# A nanobody against a ribosomal subunit interface protein

## The starting design

The starting design is a 124-residue nanobody that sits against the N-terminal part of its target, a ribosomal subunit interface protein from the Patescibacteria group. All structures and binding outcomes described here are computed predictions, not measurements.

Target sequence: MQIIVKATNLDLTPAISDYIEAKIDPLGRFIKKFETKSEIKTEVEIARTTKHHRHGNIFYAEINLHLPRKILRAEHSDWDIRIAIDKARDKMQQEIKKYKEASTSMETTRKKVRKLRGK

Starting nanobody: QVQLQESGGGLVQPGGSLRLSCAASGRISSNSTVGWFRQAPGKGREFVASILVRNDNTDYTDSVKGRFTISRDNAKNTMYLQMNNLKPEDTATYYCARSAFSTISPSESQFPHWGQGTQVTVSS

This is the structural model for those sequences.
Amino acid sequence: MQIIVKATNLDLTPAISDYIEAKIDPLGRFIKKFETKSEIKTEVEIARTTKHHRHGNIFYAEINLHLPRKILRAEHSDWDIRIAIDKARDKMQQEIKKYKEASTSMETTRKKVRKLRGK
Amino acid sequence: QVQLQESGGGLVQPGGSLRLSCAASGRISSNSTVGWFRQAPGKGREFVASILVRNDNTDYTDSVKGRFTISRDNAKNTMYLQMNNLKPEDTATYYCARSAFSTISPSESQFPHWGQGTQVTVSS
């Protein structure tokens, strides 16, 4: 899994970088079966907003996972950047689960169509 | 916890060659990008070259293309910069740097981990 990180209005410090690596890298094992010819790209953005009053929830994390037919997206804002990363990661894991379930449903439908045509 | 140690800097005449080494003391993950930056006196850090650990894809700044070659030895956990046809404008402190991620831009802000630097001086 290829991981690309960008930071907006905050520094990508060694501590934050190590945290992102530790939290995002394990997602790779849930998508390993979709890495056929090339690695799947995962884009992570971390940001600090300079306005919009959300009671101190000024840190933002976003994950975009580029699967073969779909880009999965998860995001979260929080008062702590590490919590924003954690929650965005948890949401992404749920999006991966939904994608896998949807892919299975599409495969079942195609098998049904083939049966009908083969008659 | 990855520590980077540069070596191989020195004084060389124009047209000469040097090979810089960057030894890593910890595990370098397959997602990592390792690179070289340089800083001349009174200037900011400038990207020189990078290599992506997972597939050895390289990138170079235009001023060094065809003269510098970045490589790595996974068994020794070491990255190299072979510098040929050195010019006075190559004089700088050279830094080894690591990102845990694939870089989309040759920017120092993408590299949170740095070595101490090694001096390269090209003078007649």

Residues are numbered sequentially along each chain, not by an antibody scheme.

CDR3 makes most of the contacts. Binder F101 lies between a target strand (I3, V5) and helix (S17, I20, E21). Along the strand, binder S102 forms a backbone hydrogen bond with target I3, and binder I104 rests against target I4. Binder A100, P112 and H113 line the helix, where binder R98 forms a salt bridge with target E21. In CDR1, S29 and N31 hydrogen-bond to target E21 and D25 respectively, while R54 of CDR2 pairs with target E39.

Each mutant is made from the best design so far, called the parent, and compared with it. All edits are in the binder.

## CDR3 along the target helix

In silico, P to G at position 112 should lower affinity for the target. The parent's proline rests against target P14 and S17, whereas the mutant has no reliable pose. Glycine removes the ring and frees the backbone, so both packing and loop shape may suffer.

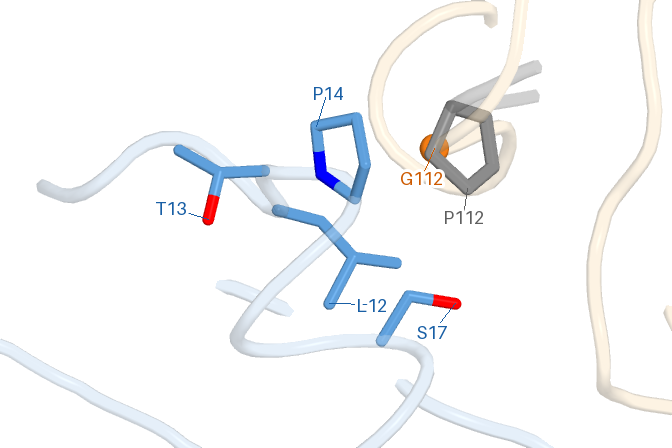
P to G at position 112 beside target P14 and S17, with the old side chain in gray, the new residue in orange and target residues in blue. Throughout, dashed lines are the polar contacts of just the one model drawn; some don't hold up in repeat predictions, and the text doesn't count them.

With A to P at position 100 and T to L at position 103, the modelled complex seems more tightly bound, and this mutant becomes the parent. P100 keeps alanine's contact with target E21, and L103 grazes target V5, where threonine had no lasting contact. Binder F101 now reaches target L12, and binder S102 gains contact with target I4 and a backbone hydrogen bond to V5. Target E21 loses its bonds to binder S29 and R98, and binder R54 loses its packing against target E39. Better strand pairing may outweigh those losses, but neither edit can be credited alone.

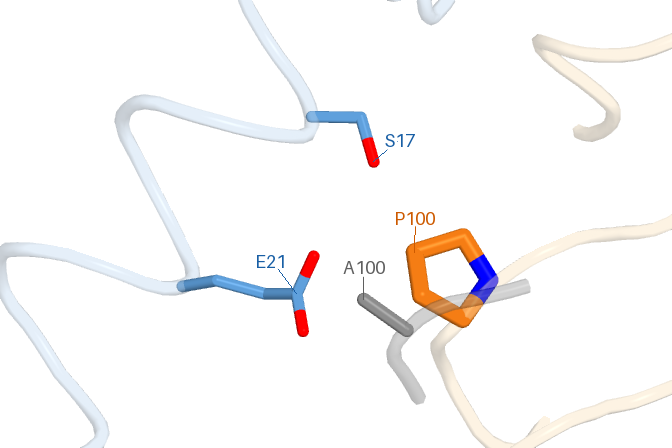
A to P at position 100, with target S17 and E21.

## CDR1 and CDR3 at the target strand

Should the binder carry N to Q at position 31 and S to D at position 99, its predicted affinity will fall sharply. In the parent, N31 touches target Q2 and hydrogen-bonds to the backbone of target I3, while S99 brushes target L12. The mutant cannot be placed with confidence. The longer amide may miss the backbone, or the new charge may sit poorly near leucine.

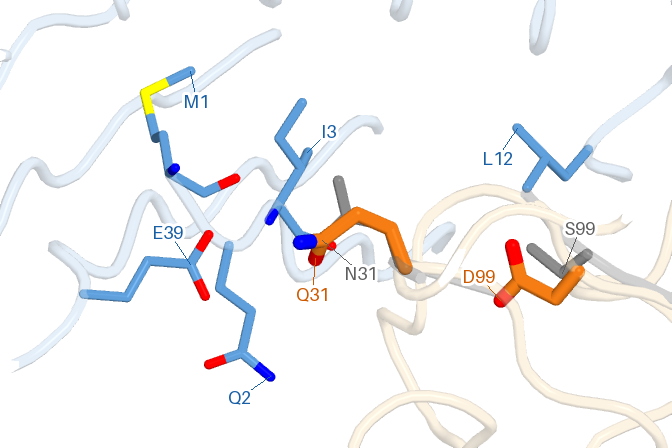
N to Q at position 31 and S to D at position 99, laid onto the parent's pose near target Q2, I3 and L12.

With I to V at position 104 in place, the binder is predicted to bind better, and the edit is carried forward. Isoleucine lies against target I4, whereas the shorter valine only skims target I4 and V5. These lighter contacts do not explain the gain.

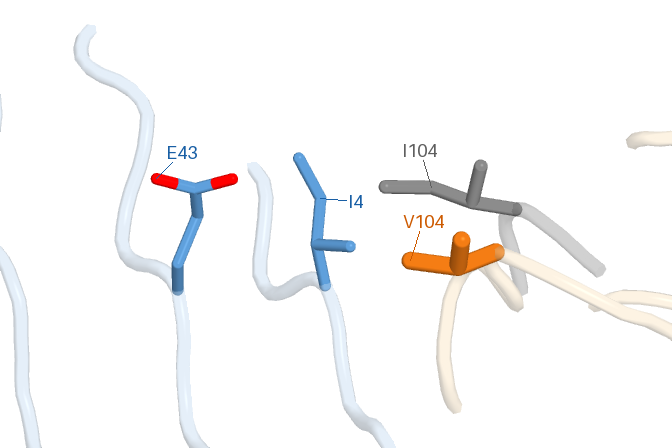
I to V at position 104, with target I4 and E43.

S to I at position 102 is computed to bind far more tightly than the parent, and this mutant takes its place. Both residues pair through the backbone with target I3 and V5 and touch I4. Isoleucine trades serine's hydrogen bond to target Q2 for packing across Q2, I3 and I4, and binder N31 gains a hydrogen bond to the backbone of target M1. A β-branched, nonpolar side chain favors an extended backbone, so it plausibly supports the pairing while covering more of the strand.

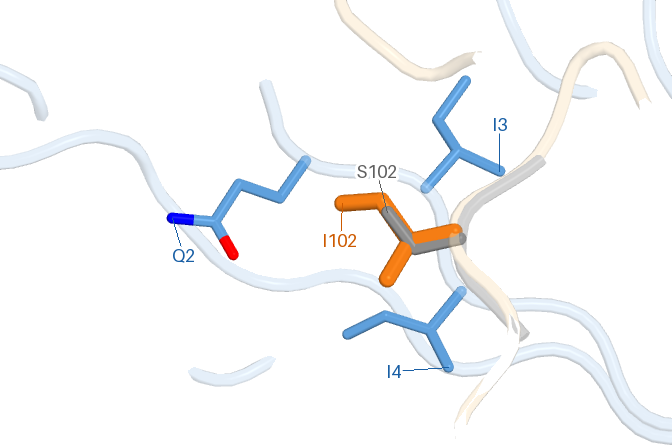
S to I at position 102, with target Q2, I3 and I4.

## CDR3 across the strand, loop and helix

For the mutant with F to L at position 101, the prediction is much worse binding. The parent's ring contacts target I3, V5, L12, S17, I20 and E21, and no dependable pose emerges without it. Leucine is also hydrophobic, but may be too small or too differently shaped to fill this pocket.

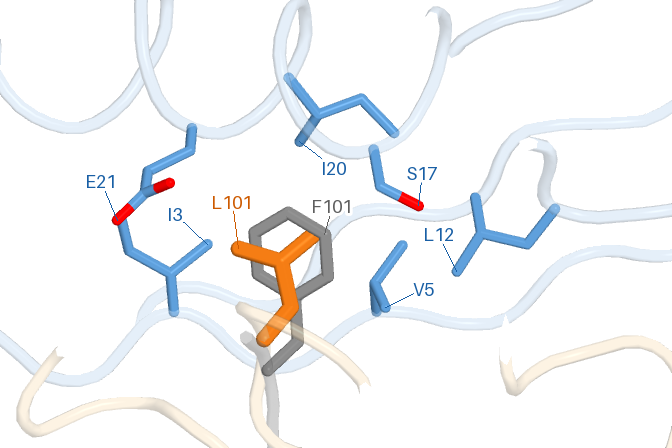
F to L at position 101, among target I3, V5, L12 and I20.

In silico, V to M at position 104 should leave affinity about the same, so valine stays. Either side chain only grazes target I4, which suggests that methionine's extra length finds little to hold.

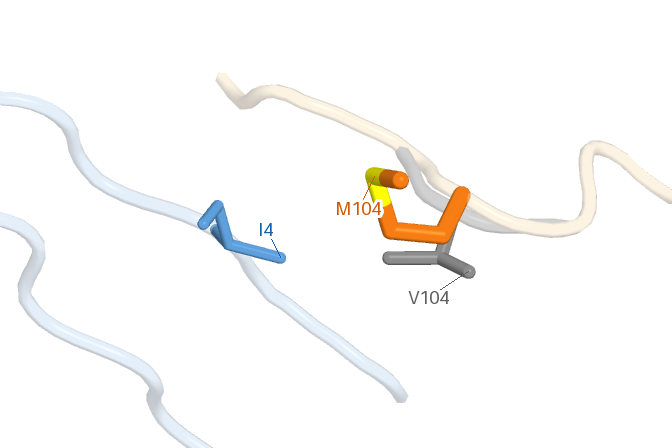
V to M at position 104, next to target I4.

With F to S at position 101, the modelled complex seems far more loosely bound. The mutant's placement is uncertain. A small, polar serine would probably leave empty the largely nonpolar space that phenylalanine fills between the target's strand and helix.

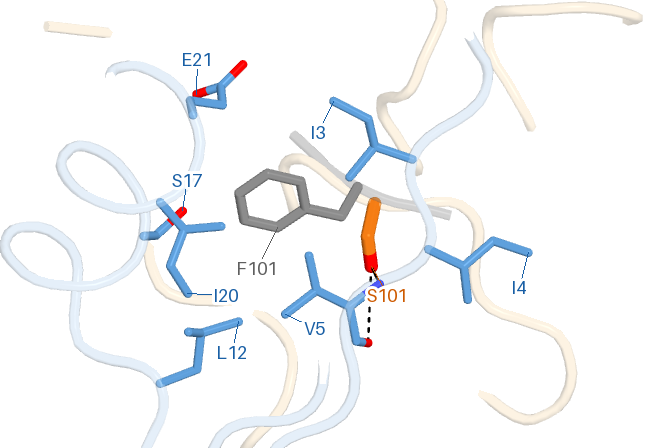
F to S at position 101, among target I3, V5, S17 and I20.

Should the binder carry F to W at position 101 and S to Y at position 109, its affinity is expected to drop steeply. W101 keeps phenylalanine's partners and adds a hydrogen bond to target D25. Y109 keeps serine's backbone bond to target L12 but loses its contact with target D11. Either bulkier residue could be responsible, and an added hydrogen bond is evidently no guarantee of improvement.

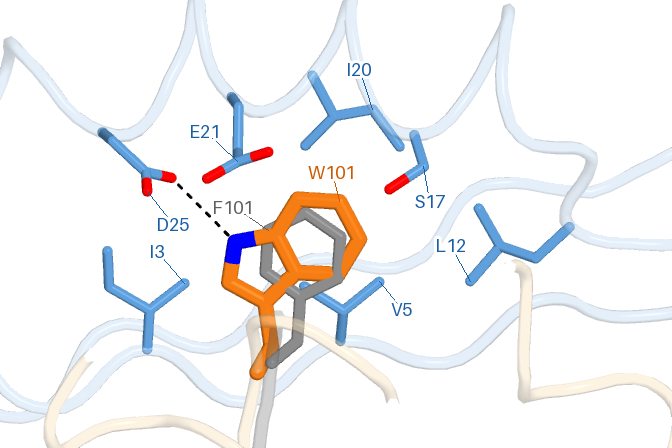
F to W at position 101, with target I3, V5, I20, E21 and D25.

With P to T at position 112 in place, the binder is predicted to bind much worse. Threonine touches the same target residues as proline: L12, T13, P14 and S17. Nearby, however, binder H113 loses target P14, and binder P100 shifts from target E21 to S17. Together with the glycine result, this suggests that proline's rigidity helps position CDR3.

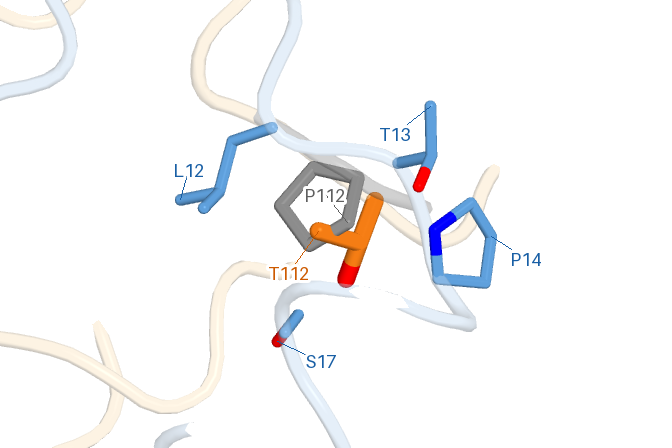
P to T at position 112, with target L12, T13, P14 and S17.

F to L at position 101 together with F to Y at position 111 gives a far looser computed complex than the parent. Here L101 sits in the pocket but no longer reaches target L12, which binder residue 111 only brushes before and after. Binder P100 moves from target E21 to S17, and binder V104 picks up target K6. Leucine alone already fares badly, and tyrosine does not rescue it.

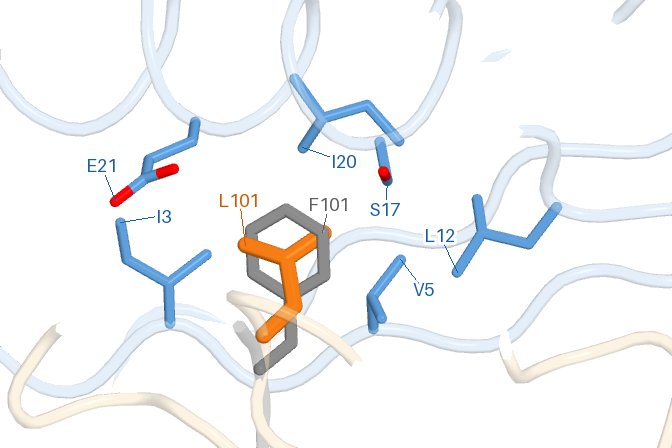
F to L at position 101, with target V5, L12, S17 and E21.

## Around the target's N-terminal strand

For N to P at position 31, the prediction is much weaker binding. The parent's asparagine hydrogen-bonds to the backbone of target M1 and I3 and lies against Q2 and I3, while the mutant has no trustworthy pose. Proline cannot donate a hydrogen bond and may also bend CDR1.

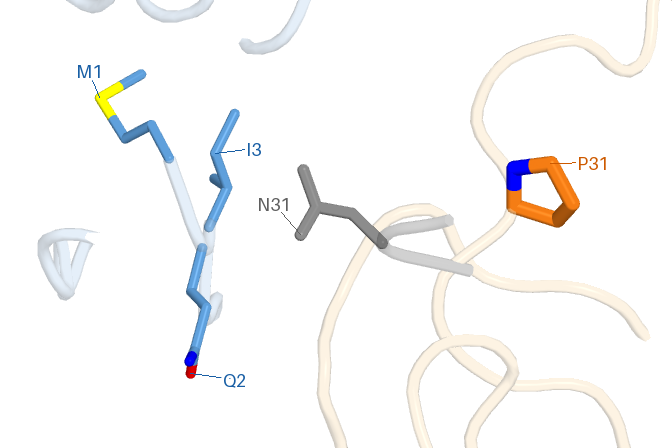
N to P at position 31, laid onto the parent's pose beside target M1, Q2 and I3.

In silico, I to T at position 102 with E to A at position 108 should greatly lower affinity. T102 keeps the backbone pairing and the contact with target I4 but, like serine, hydrogen-bonds to target Q2 instead of packing across Q2 and I3. Binder N31 also loses its packing on those two residues. Position 108 has no stable target contact in either form, so the polar threonine is the likelier cause, though it is not tested alone.

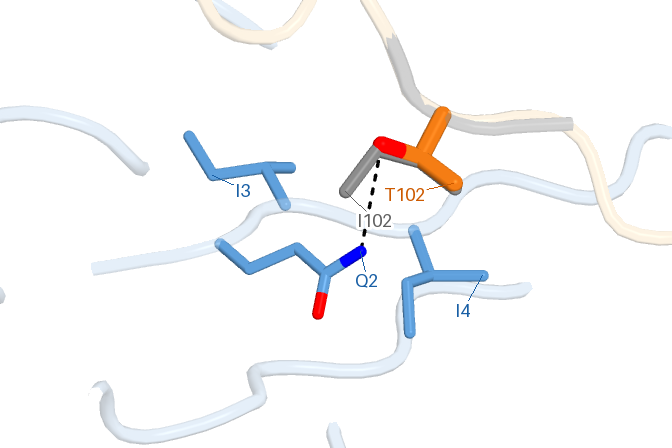
I to T at position 102, with target Q2, I3 and I4.

With F to N at position 101 and H to F at position 113, the predicted complex seems much more loosely bound. In the parent, F101 fills the pocket and H113 rests on target P14, but the mutant cannot be positioned reliably. A polar amide in the pocket could account for this, leaving the effect at position 113 unknown.

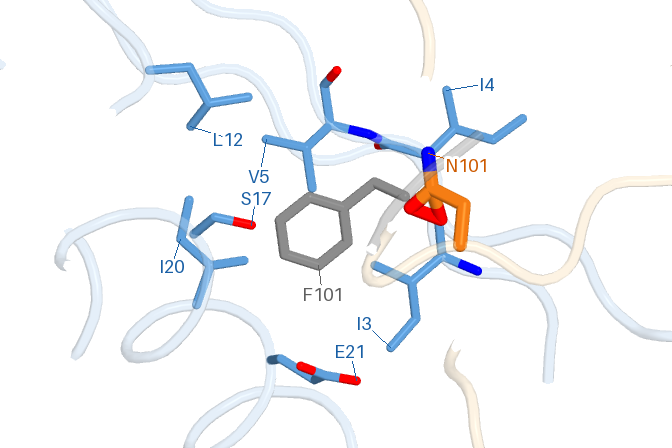
F to N at position 101, among target I3, V5, L12 and I20.

Should the binder carry I to Y at position 102, its computed affinity will fall a long way. Isoleucine lies along target Q2, I3 and I4, whereas tyrosine yields no convincing pose. Its long aromatic side chain may be too bulky to fit beside the paired strands.

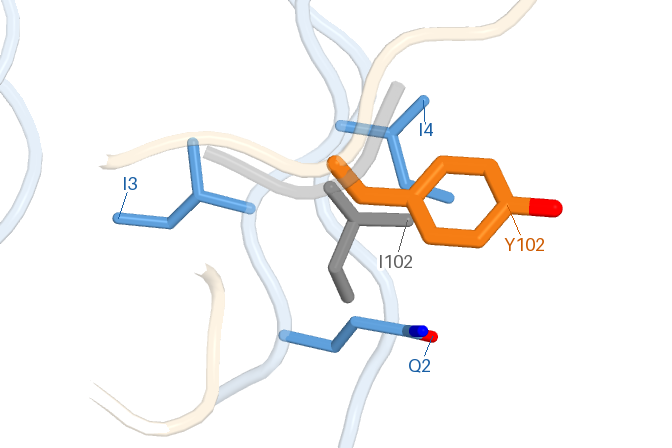
I to Y at position 102, with target Q2, I3 and I4.

With Q to R at position 110 in place, the binder is expected to bind far worse. Arginine keeps glutamine's packing against target A7 and the hydrogen bond to its backbone, and adds contact with target L12. The contacts do not explain the loss, although a charge beside nonpolar residues could be costly.

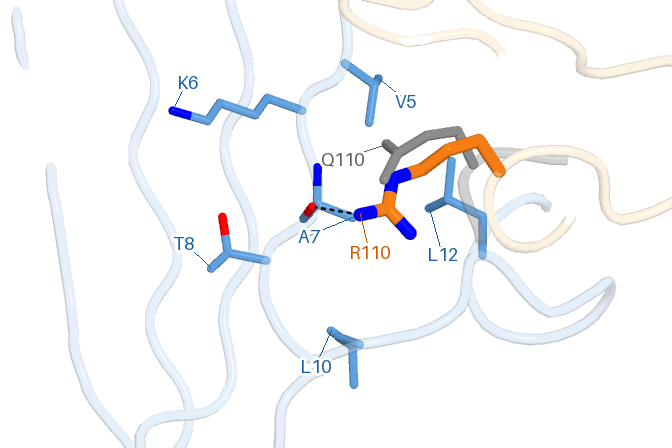
Q to R at position 110, with target K6, A7, L10 and L12.

N to S at position 31 is modelled as binding much more loosely than the parent. Serine keeps none of asparagine's steady contacts with target M1, Q2 and I3. Binder I102 also loses its packing against target I3, although binder V104 gains target K6. Serine can form hydrogen bonds but is probably too short to make them here.

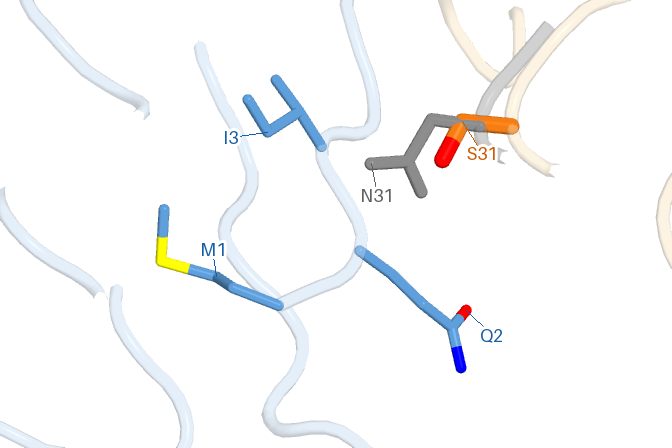
N to S at position 31, with target M1, Q2 and I3.

For the mutant with F to V at position 101, predicted binding is far worse. Phenylalanine bridges the target's strand and helix, while the valine mutant has no well-defined pose. As with leucine, a smaller hydrophobic side chain appears insufficient.

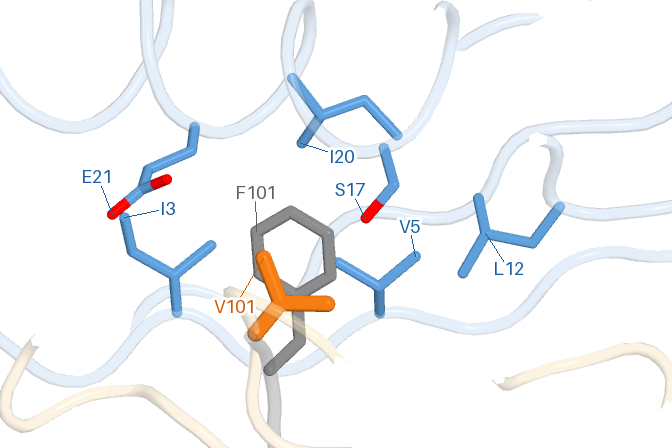
F to V at position 101, among target I3, V5, L12 and I20.

## The whole interface

The best design carries A to P at position 100, S to I at position 102, T to L at position 103 and I to V at position 104. It is predicted to bind far better than the starting design, and its interface is modelled with confidence.

Final nanobody: QVQLQESGGGLVQPGGSLRLSCAASGRISSNSTVGWFRQAPGKGREFVASILVRNDNTDYTDSVKGRFTISRDNAKNTMYLQMNNLKPEDTATYYCARSPFILVSPSESQFPHWGQGTQVTVSS

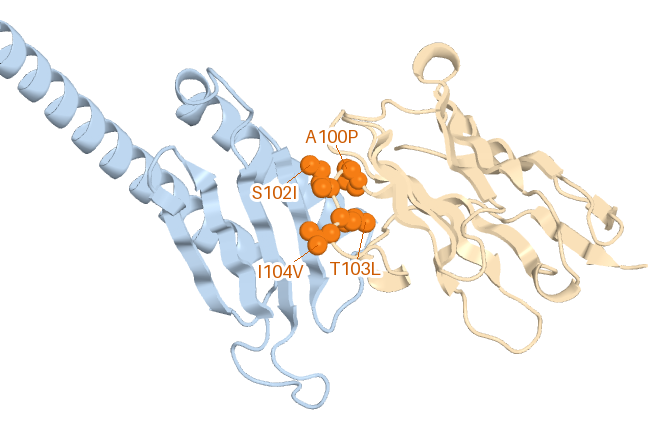
The whole final complex, with the target in pale blue, the binder in pale orange and side chains that differ from the start as orange spheres.

The predictions favor a CDR3 that pairs with the target's N-terminal strand and fills the adjoining pocket. At binder position 101, they favor phenylalanine, which spans the target's strand, loop and helix. At position 102, they favor a branched, nonpolar isoleucine lying along target Q2 to I4. Binder N31 supplies an amide that reaches the backbone of target M1 and I3, and binder P112 places a rigid ring at the start of the helix. Binder S109 and Q110 add hydrogen bonds to the backbone of target L12 and A7. Binder P100 and L103 are supported only as a pair, and position 104 accepts valine or methionine about equally.

The predictions argue against smaller or polar residues at position 101, serine or tyrosine at 102, proline or serine at 31, arginine at 110, and glycine or threonine at 112. Tryptophan at 101, threonine at 102 and glutamine at 31 also look unfavorable, though each appears only alongside a second edit.